Side-chain swaps in a nanobody against a thioredoxin-dependent peroxiredoxin

Target, a thioredoxin-dependent peroxiredoxin or one domain of it: MSVAEGAPAPDFSLPASGGRQVSLTAMKGRPFVLYFYPKADTSGCTKEACDFQEALPALAATGLEVIGVSPDPMKPIEKFAEKYGLTFPLASDAEKQAAEAYGTWVEKSMYGRTYMGMERSTFLIDREGKVARIWRKVKVPGHAKAVMDAAKALG

Starting binder, a nanobody numbered sequentially along its chain: QVQLQESGGGLVQAGGSLRLSCAASGIISKKNIMAWYRQTPGKQRERIAIIRSGGGTKYVDSVKGRFTISRDDAKNTMYLQMNSLIPEDTAVYYCNLFDFRGIDVTEFWGRGTQVTVSS

This is the structural model for those sequences.
């Protein structure tokens, strides 16, 4: 039911930027970063995506791939990837199936009002499809580096 | 305020070369993305090359192998070396900058420079 470090990662199968499909099954045998962000082409989400883009050479050196997930439809996501030159898959979870399975579709509160939204979160998933590390309620400054450091320790 | 100034456009014969420059005035952060766009009349502006402050580059297929984007961070200047030019490269070329200050990103555009490739 809940996702936990050391446990199998919840399944997902999602369309992604560049005409790709990403899934847990397709990623088995390859470790990867799966990160969730609230909305394409907003300042924090743009900074986070660009930080991961800059980290790609170092992550690739360890055999690690990156997948980003947002609740946006594919068209805004394709535009986001093109606008900032993002080459890793940015997946659309418009139905919130992955977000609910990973516990990232959460109740938020702002000015006394509640609403549902995607919580900024990152999951490091190993070659066997198990969750090696979880970051929840992520603050963007320094995050991609922290993920990269954890990925190096994994290997 | 950051301002972008393109230069190096002009008329060139097919098969020839041009080098475009984009100088950024004002203070820009160490983390930024610069790009070249081009636009022919009646068409949408197309990004043809991008370069990150860390040096990573990406090109559209129509210019790959012929154009080279580069930057000189000491001068806050980006370049586009355009080789083996063809008439289809005729366009107004625009400089673009995304400047990151903390989590905020601000976009800037130059006024453009005309490149005309004659047969």
């Amino acid at each position: 039911m809940s996702v936990a470090e050391g446990a199998p990662a919840p399944d997902f199968s999602l369309p992604a930027s560049g005409g790709r499909q990403v899934s847990l099954t397709a990623m088995k045998g390859r470790p990867f970063v799966l990160y969730f962000y609230p909305k394409a082409d907003t300042s924090g989400c743009t900074k986070e995506a660009c930080d991961f883009q800059e980290a790609l050479p170092a992550l690739a050196a360890t055999g690690l791939e990156v997948i980003g997930v947002s609740p946006d439809p594919m068209k805004p996501i394709e535009k986001f990837a093109e606008k900032y030159g993002l080459t890793f898959p940015l997946a659309s979870d418009a139905e919130k199936q992955a977000a609910e399975a990973y516990g990232t579709w959460v109740e938020k509160s702002m000015y006394g009002r509640t609403y549902m939204g995607m919580e900024r979160s990152t999951f490091l998933i190993d070659r066997e499809g198990k969750v090696a590390r979880i970051w929840r309620k992520v603050k963007v400054p320094g995050h991609a580096k922290a993920v990269m450091d954890a990925a190096k320790a994994l290997g | 305020q950051v301002q972008l100034q393109e230069s190096g456009g002009g008329l060139v014969q097919a098969g020839g070369s041009l080098r475009l420059s984009c100088a950024a005035s004002g203070i820009i952060s160490k983390k930024n993305i610069m790009a070249w766009y081009r636009q022919t009349p009646g068409k949408q502006r197309e990004r043809i090359a991008i370069i990150r402050s860390g040096g990573g580059t990406k090109y559209v297929d129509s210019v790959k192998g012929r154009f080279t984007i580069s930057r000189d961070d000491a001068k806050n200047t980006m370049y586009l070396q355009m080789n083996s030019l063809i008439p289809e490269d005729t366009a107004v070329y625009y400089c673009n900058l995304f400047d990151f200050r903390g989590i905020d990103v601000t976009e800037f555009w130059g006024r453009g420079t005309q490149v005309t490739v004659s047969s």

The site spans two helical stretches of the target, S43 to E54 and E82 to Y84, and neighbouring loop residues such as G85 and T87. The binder meets it through all three CDRs and framework residue R47, which starts in a salt bridge with target E82. Every structure and effect here is a prediction, and none rests on measurement. Swaps are always in the binder, and each trial is compared with the running best, initially the starting design.

Trial 1 combines K31D in CDR1 with F98I and I103D in CDR3. Binder K31 forms salt bridges with target D51 and E54, F98 lies against target K83 and Y84, and I103 against target P141. The predicted effect is strongly negative. The variant has no reliable placement on the target, and the loss cannot be assigned to any one swap.

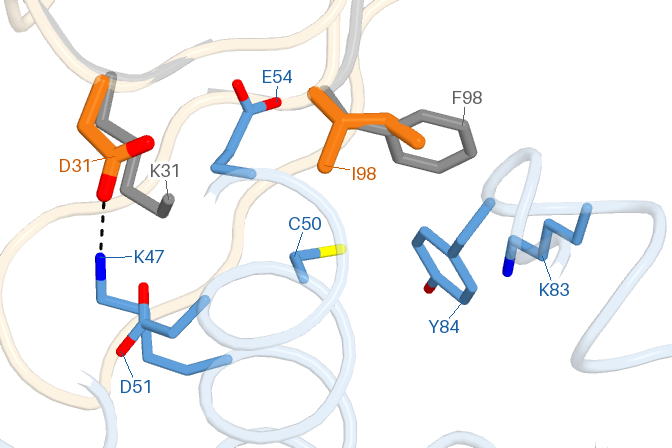
K31D and F98I near target K47, D51, E54, K83 and Y84, with old side chains gray, new ones orange and target residues blue. Only one of the repeated predictions is pictured each time, with dashes for its possible hydrogen bonds; the text counts only contacts that most of the models share.

Trial 2 tests G56T alone, at a CDR2 glycine with no consistent target contact. Predicted affinity falls sharply, and the binding geometry becomes uncertain. The contacts offer no explanation, though a β-branched residue may restrict the loop as it stands in this design.

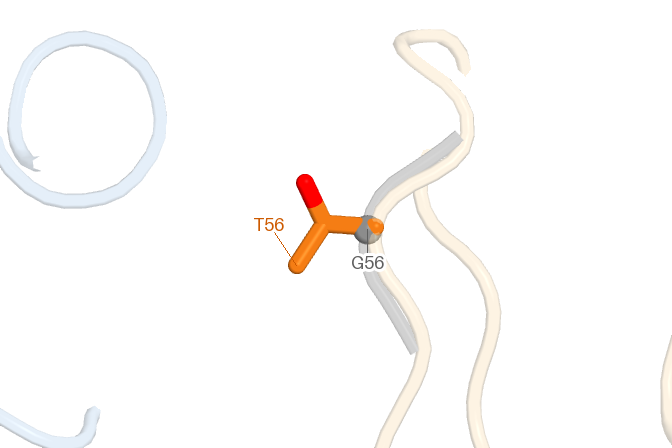
G56T overlaid on the earlier design's pose, with no target residue near enough to draw.

Trial 3 makes I33L, S53G, F98L and F100P. Binder I33 grazes target C50 and Y84, and S53 grazes target E54. In CDR3, F98 meets target K83 and Y84, while F100 covers target T46, K47 and C50. The set is predicted to be highly deleterious, leaving no dependable model of the complex. Trading a broad aromatic ring for a backbone-constraining proline is a plausible cause, but it is not tested alone.

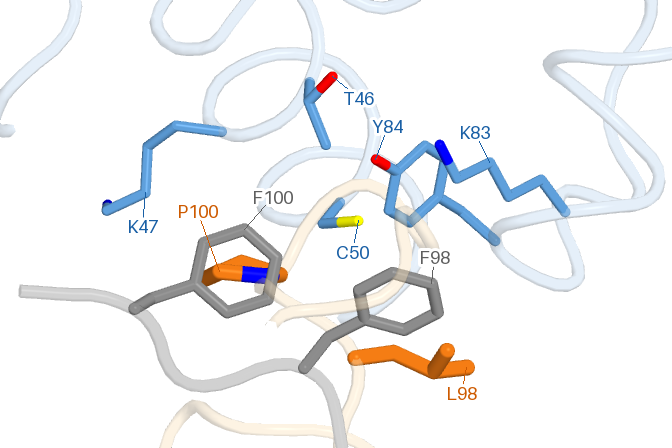
F100P and F98L overlaid on the earlier pose, beside target T46, K47, C50, K83 and Y84.

Trial 4 stays within CDR3, with F98Y, G102M and I103R. The old residues respectively rest against target K83 and Y84, brush target K47, and touch target P141. The swaps are predicted to weaken binding greatly, and the new contacts cannot be read. All three add bulk, which the loop may struggle to accommodate.

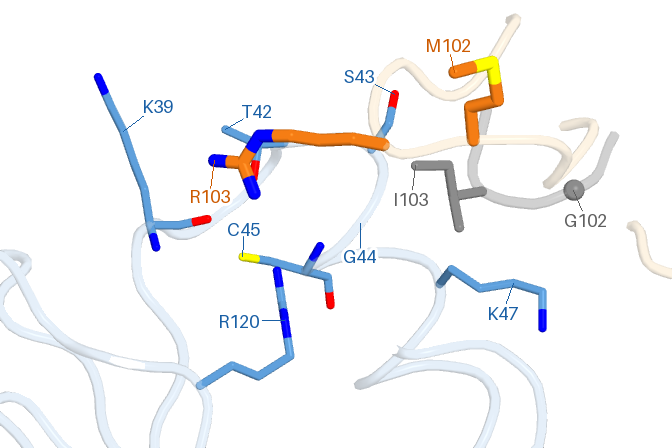
I103R and G102M overlaid on the earlier pose, among target K39, T42 to C45, K47 and R120.

Trial 5 brings together I33T, F98D, I103R and V105I. Binder I33 lightly contacts target C50 and Y84, F98 meets target K83 and Y84, I103 target P141, and V105 target T46. Predicted affinity drops steeply, with no trustworthy binding mode. Three hydrophobic side chains become polar or charged at once, which may remove too much nonpolar contact.

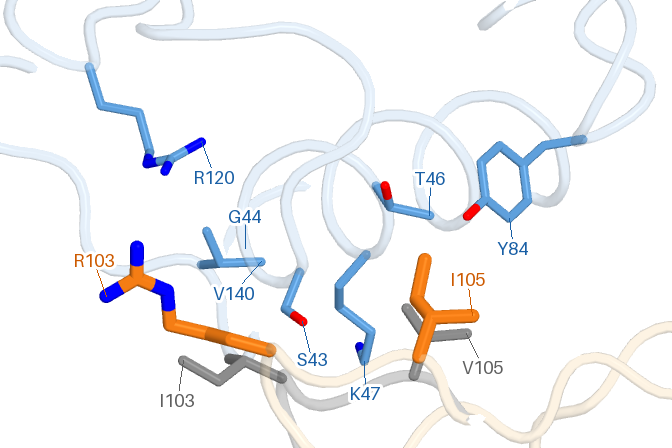
I103R and V105I overlaid on the earlier pose, near target S43, G44, T46, K47, R120 and V140.

Trial 6 applies F98I, I103V and D104N in CDR3, where the old residues contact target K83 and Y84, target P141 and, faintly, target S43. The predicted effect is negative. The binder's position is again uncertain, so the costs of two smaller side chains and a lost charge cannot be separated.

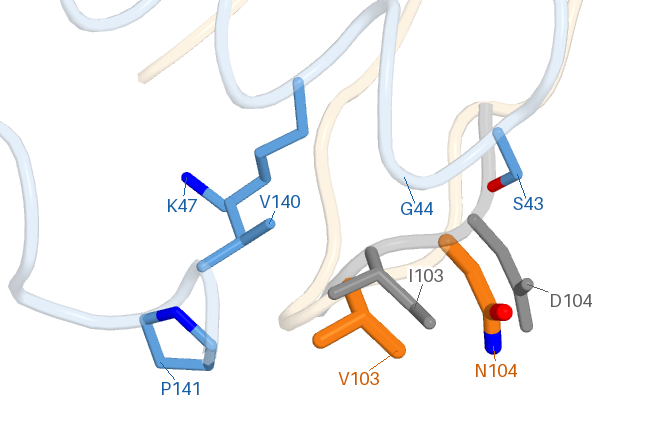
I103V and D104N with target S43, G44, K47, V140 and P141.

Trial 7 is G54R, replacing a CDR2 glycine that makes no lasting contact with the target. The swap is predicted to weaken binding and yields no well-defined complex. Arginine might seem suited to the nearby acidic target E54, but charge matching alone is evidently not enough in this design.

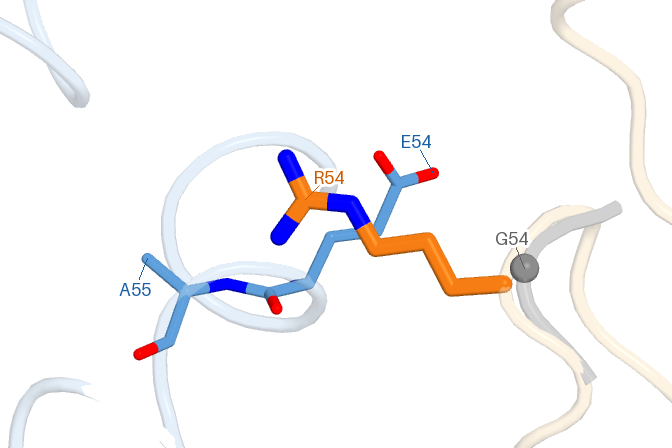
G54R overlaid on the earlier pose, next to target E54 and A55.

Trial 8 is G102L, at the CDR3 glycine that only skims target K47. It is predicted to be strongly deleterious, and no convincing pose emerges. Methionine here was also part of a losing set, suggesting that the loop needs glycine's small size or backbone freedom.

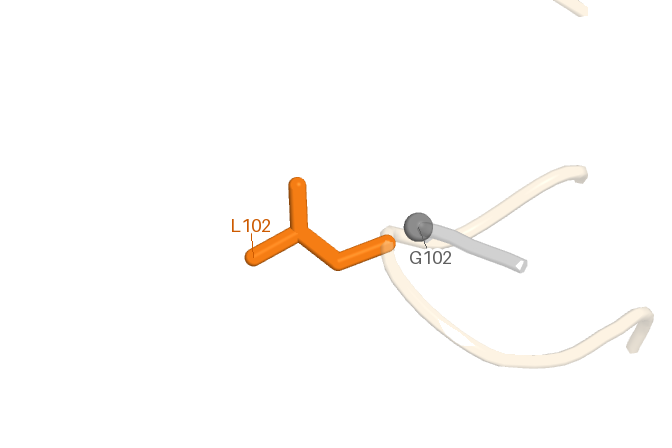
G102L, with no target residue close enough to be shown.

Trial 9 joins K31D, G54R, F98I and V105M. Binder K31 pairs with target D51 and E54, G54 has no regular partner, F98 lies against target K83 and Y84, and V105 against target T46. The combination is predicted to be beneficial and becomes the running best, with all four swaps kept. Binder D31 now forms a salt bridge with target K47, despite sitting near the like-charged target D51. Binder R54 leans on target E54, I98 retains target Y84, and M105 spans target S43 and T46. Binder I103 gains a backbone hydrogen bond to target S43 and contact with target V140, while F100 loses target C50. Three of these swaps appeared in losing trials, so they may depend on each other or on the longer methionine. None can take the credit alone.

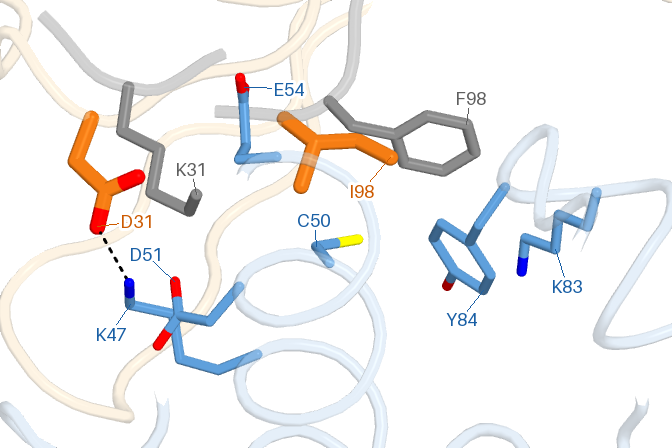
K31D and F98I with target K47, C50, D51, E54, K83 and Y84.

Trial 10 makes I50V, R52V and R54Y in CDR2, plus I98K. Binder I50 and I98 both touch target Y84, and R54 touches target E54. Binder R52 lies along target Q53 and E54 and hydrogen-bonds to the backbone of target Y84 and G85. Predicted affinity falls a long way, and the pose is no longer reliable. Altering several partners of the target tyrosine together may undermine that patch.

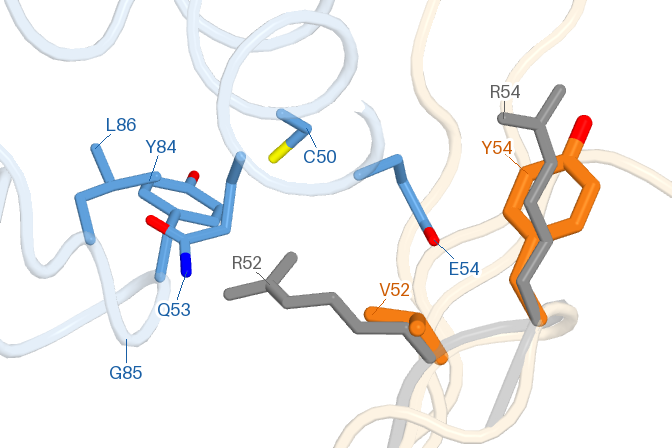
R52V and R54Y overlaid on the earlier pose, near target C50, Q53, E54, Y84 and G85.

Trial 11 tries R52I, K58R and I103M. Binder R52 has the contacts just described, and K58 rests on target G85 and T87. Binder I103 touches target G44, V140 and P141, with its backbone bonded to target S43. The predicted effect is heavily negative, and the complex is too uncertain to interpret. Isoleucine cannot reproduce the arginine's side-chain hydrogen bonds, but that need not be the cause.

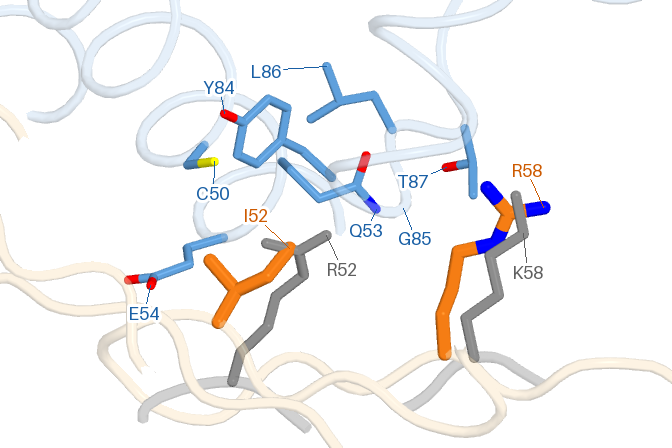
R52I and K58R with target C50, Q53, E54 and Y84 to T87.

Trial 12 is K58N alone, changing the CDR2 lysine that meets target G85 and T87. The swap is predicted to strengthen binding and joins the running best. The asparagine keeps target G85 and gives up T87, so added contact does not explain the gain. A short, neutral side chain may cost less to hold here than a flexible, charged one.

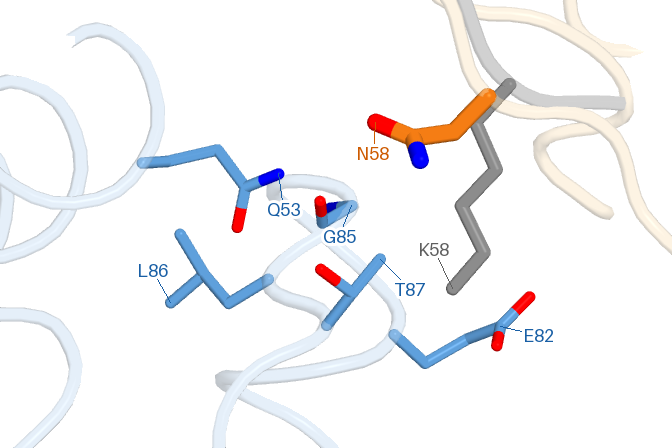
K58N with target Q53, E82, G85, L86 and T87.

Trial 13 combines R52L, G56T and I103D. Binder R52 runs along target Q53 and E54 and bonds to the backbone of target Y84 and G85, whereas G56 has no stable contact. Binder I103 bonds through its backbone to target S43 and touches target G44, V140 and P141. Predicted affinity rises, and all three swaps enter the running best.

Binder L52 gives up the arginine's hydrogen bonds but nestles against target C50, Q53 and E54. Binder T56 contacts target E54, hydrogen-bonding through both side chain and backbone, and the backbone of binder G55 bonds to it too. Binder D103 keeps only the bond to target S43. Elsewhere, binder D31 adds close contact with target K47, and binder R47 bonds to the backbone of target K83. Since G56T alone was deleterious in the starting design, the changes around it may be what lets CDR2 settle around the target glutamate.

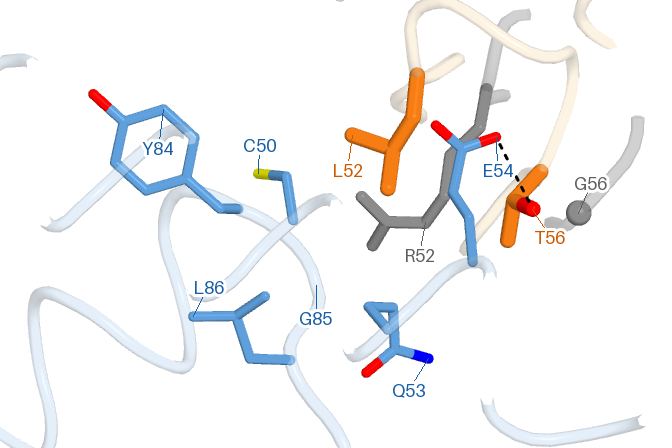
R52L and G56T with target C50, Q53, E54, Y84, G85 and L86.

Trial 14 introduces I33Y, I50T, N58T and D103F. The old residues respectively contact target C50, Y84 and G85 and form the backbone bond to target S43. The set is predicted to weaken binding severely, with no credible placement. Crowding at the target cysteine or lost nonpolar contact with the target tyrosine could each contribute.

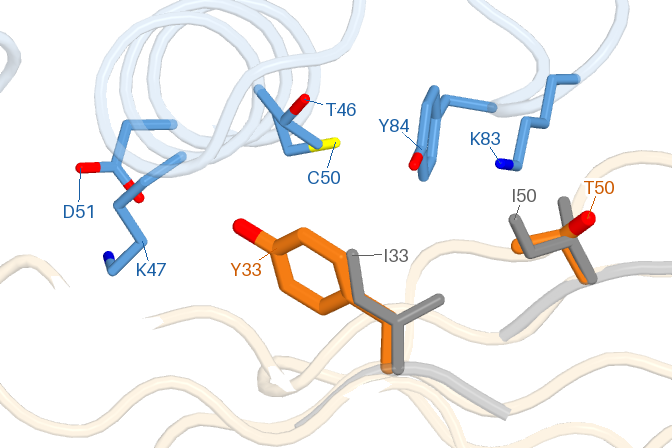
I33Y and I50T with target T46, K47, C50, D51, K83 and Y84.

Trial 15 makes S53V, G55S and I98K. Binder S53 just reaches target E54, the G55 backbone bonds to that glutamate, and I98 sits against target Y84. The predicted effect is strongly negative. Binder V53 gains a backbone bond to target E54, but S55 merely brushes it. Binder K98 still touches target Y84, yet D104 loses its backbone bond to target S43, and M105 loses target T42 and T46. A positive charge near target K83 may displace CDR3, though the CDR2 swaps could matter as much.

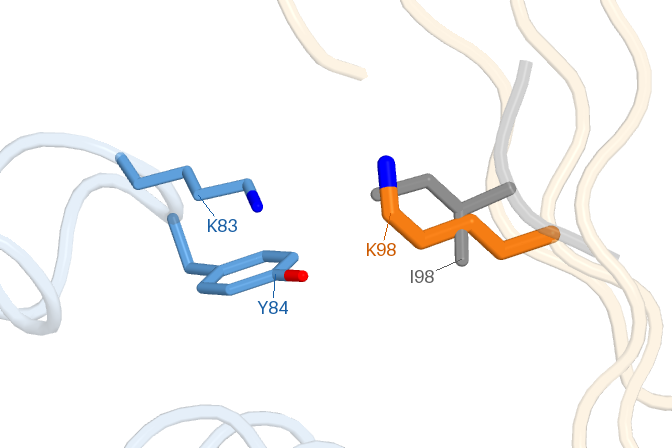
I98K beside target K83 and Y84.

Trial 16 is G55P, at the glycine whose backbone hydrogen-bonds to target E54. Predicted affinity falls markedly. The proline makes no consistent contact, and binder T56 also loses its hydrogen bonds to target E54. Proline lacks an amide hydrogen and restricts the backbone, so it probably breaks the turn that holds the glutamate.

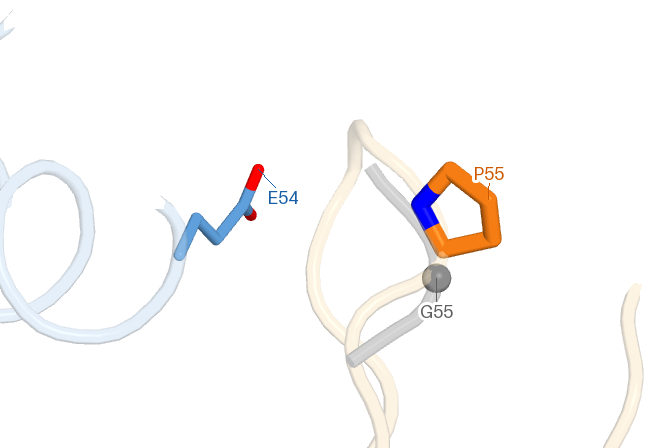
G55P beside target E54.

Trial 17 is I98W, changing the CDR3 isoleucine that rests against target Y84. The swap is predicted to be highly deleterious. Tryptophan touches both target K83 and Y84, but binder M105 loses target T46. The large ring may push CDR3 away from that helix, costing more than it adds.

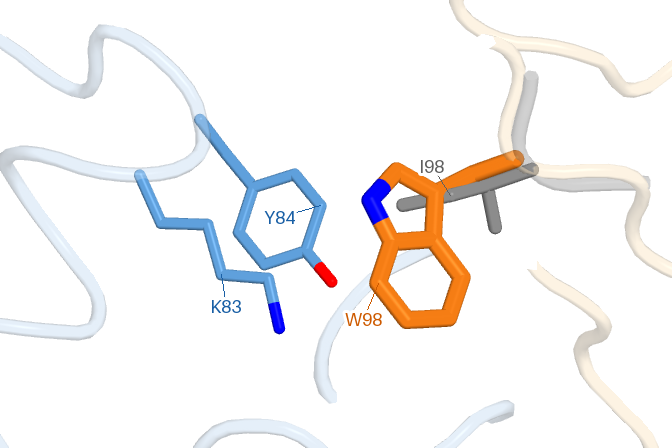
I98W beside target K83 and Y84.

The overall best is the design from trial 13, carrying K31D, R52L, G54R, G56T, K58N, F98I, I103D and V105M. It has a confidently modelled interface and is predicted to bind far better than the start.

Its sequence is: QVQLQESGGGLVQAGGSLRLSCAASGIISKDNIMAWYRQTPGKQRERIAIILSRGTTNYVDSVKGRFTISRDDAKNTMYLQMNSLIPEDTAVYYCNLIDFRGDDMTEFWGRGTQVTVSS

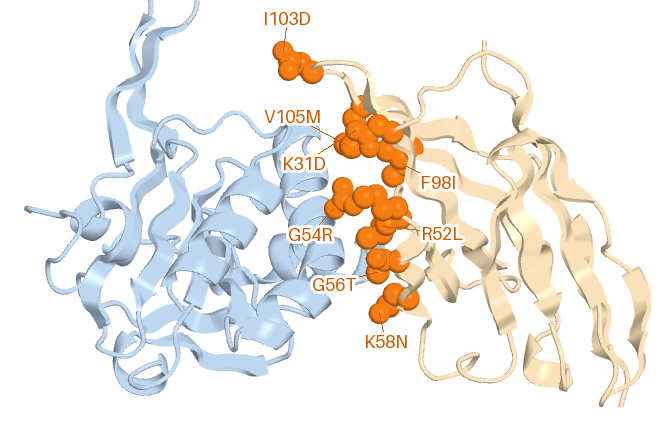
The whole final complex, with the target pale blue, the binder pale orange and side chains that differ from the start as orange spheres.

The predictions favor a CDR2 turn that surrounds target E54 with hydrogen bonds, using binder R54, G55 and T56. Complementary charges flank it in the final model: binder R54 pairs with target D51, D31 with target K47, and E107 with target K83. Binder R47 bonds to the backbone of target E82 and K83, and the short, neutral N58 is preferred to lysine beside target G85.

They also favor medium-sized aliphatic side chains in the middle of the site, with binder I33 and L52 at target C50, and binder I50 and I98 at target Y84. In CDR3, the aromatic F100 covers target T46 and K47, and the long, flexible M105 reaches target T42, S43 and T46. Binder positions 103 and 104 hold target S43 through their backbones, and 103 need not be hydrophobic.

The clearest binder changes to avoid are proline at 55, tryptophan at 98 and, at least in the starting design, leucine at 102. Most favored swaps are supported only as groups, and G54R and G56T are each predicted to be deleterious alone in the starting design, so they are best carried together with the swaps that accompany them.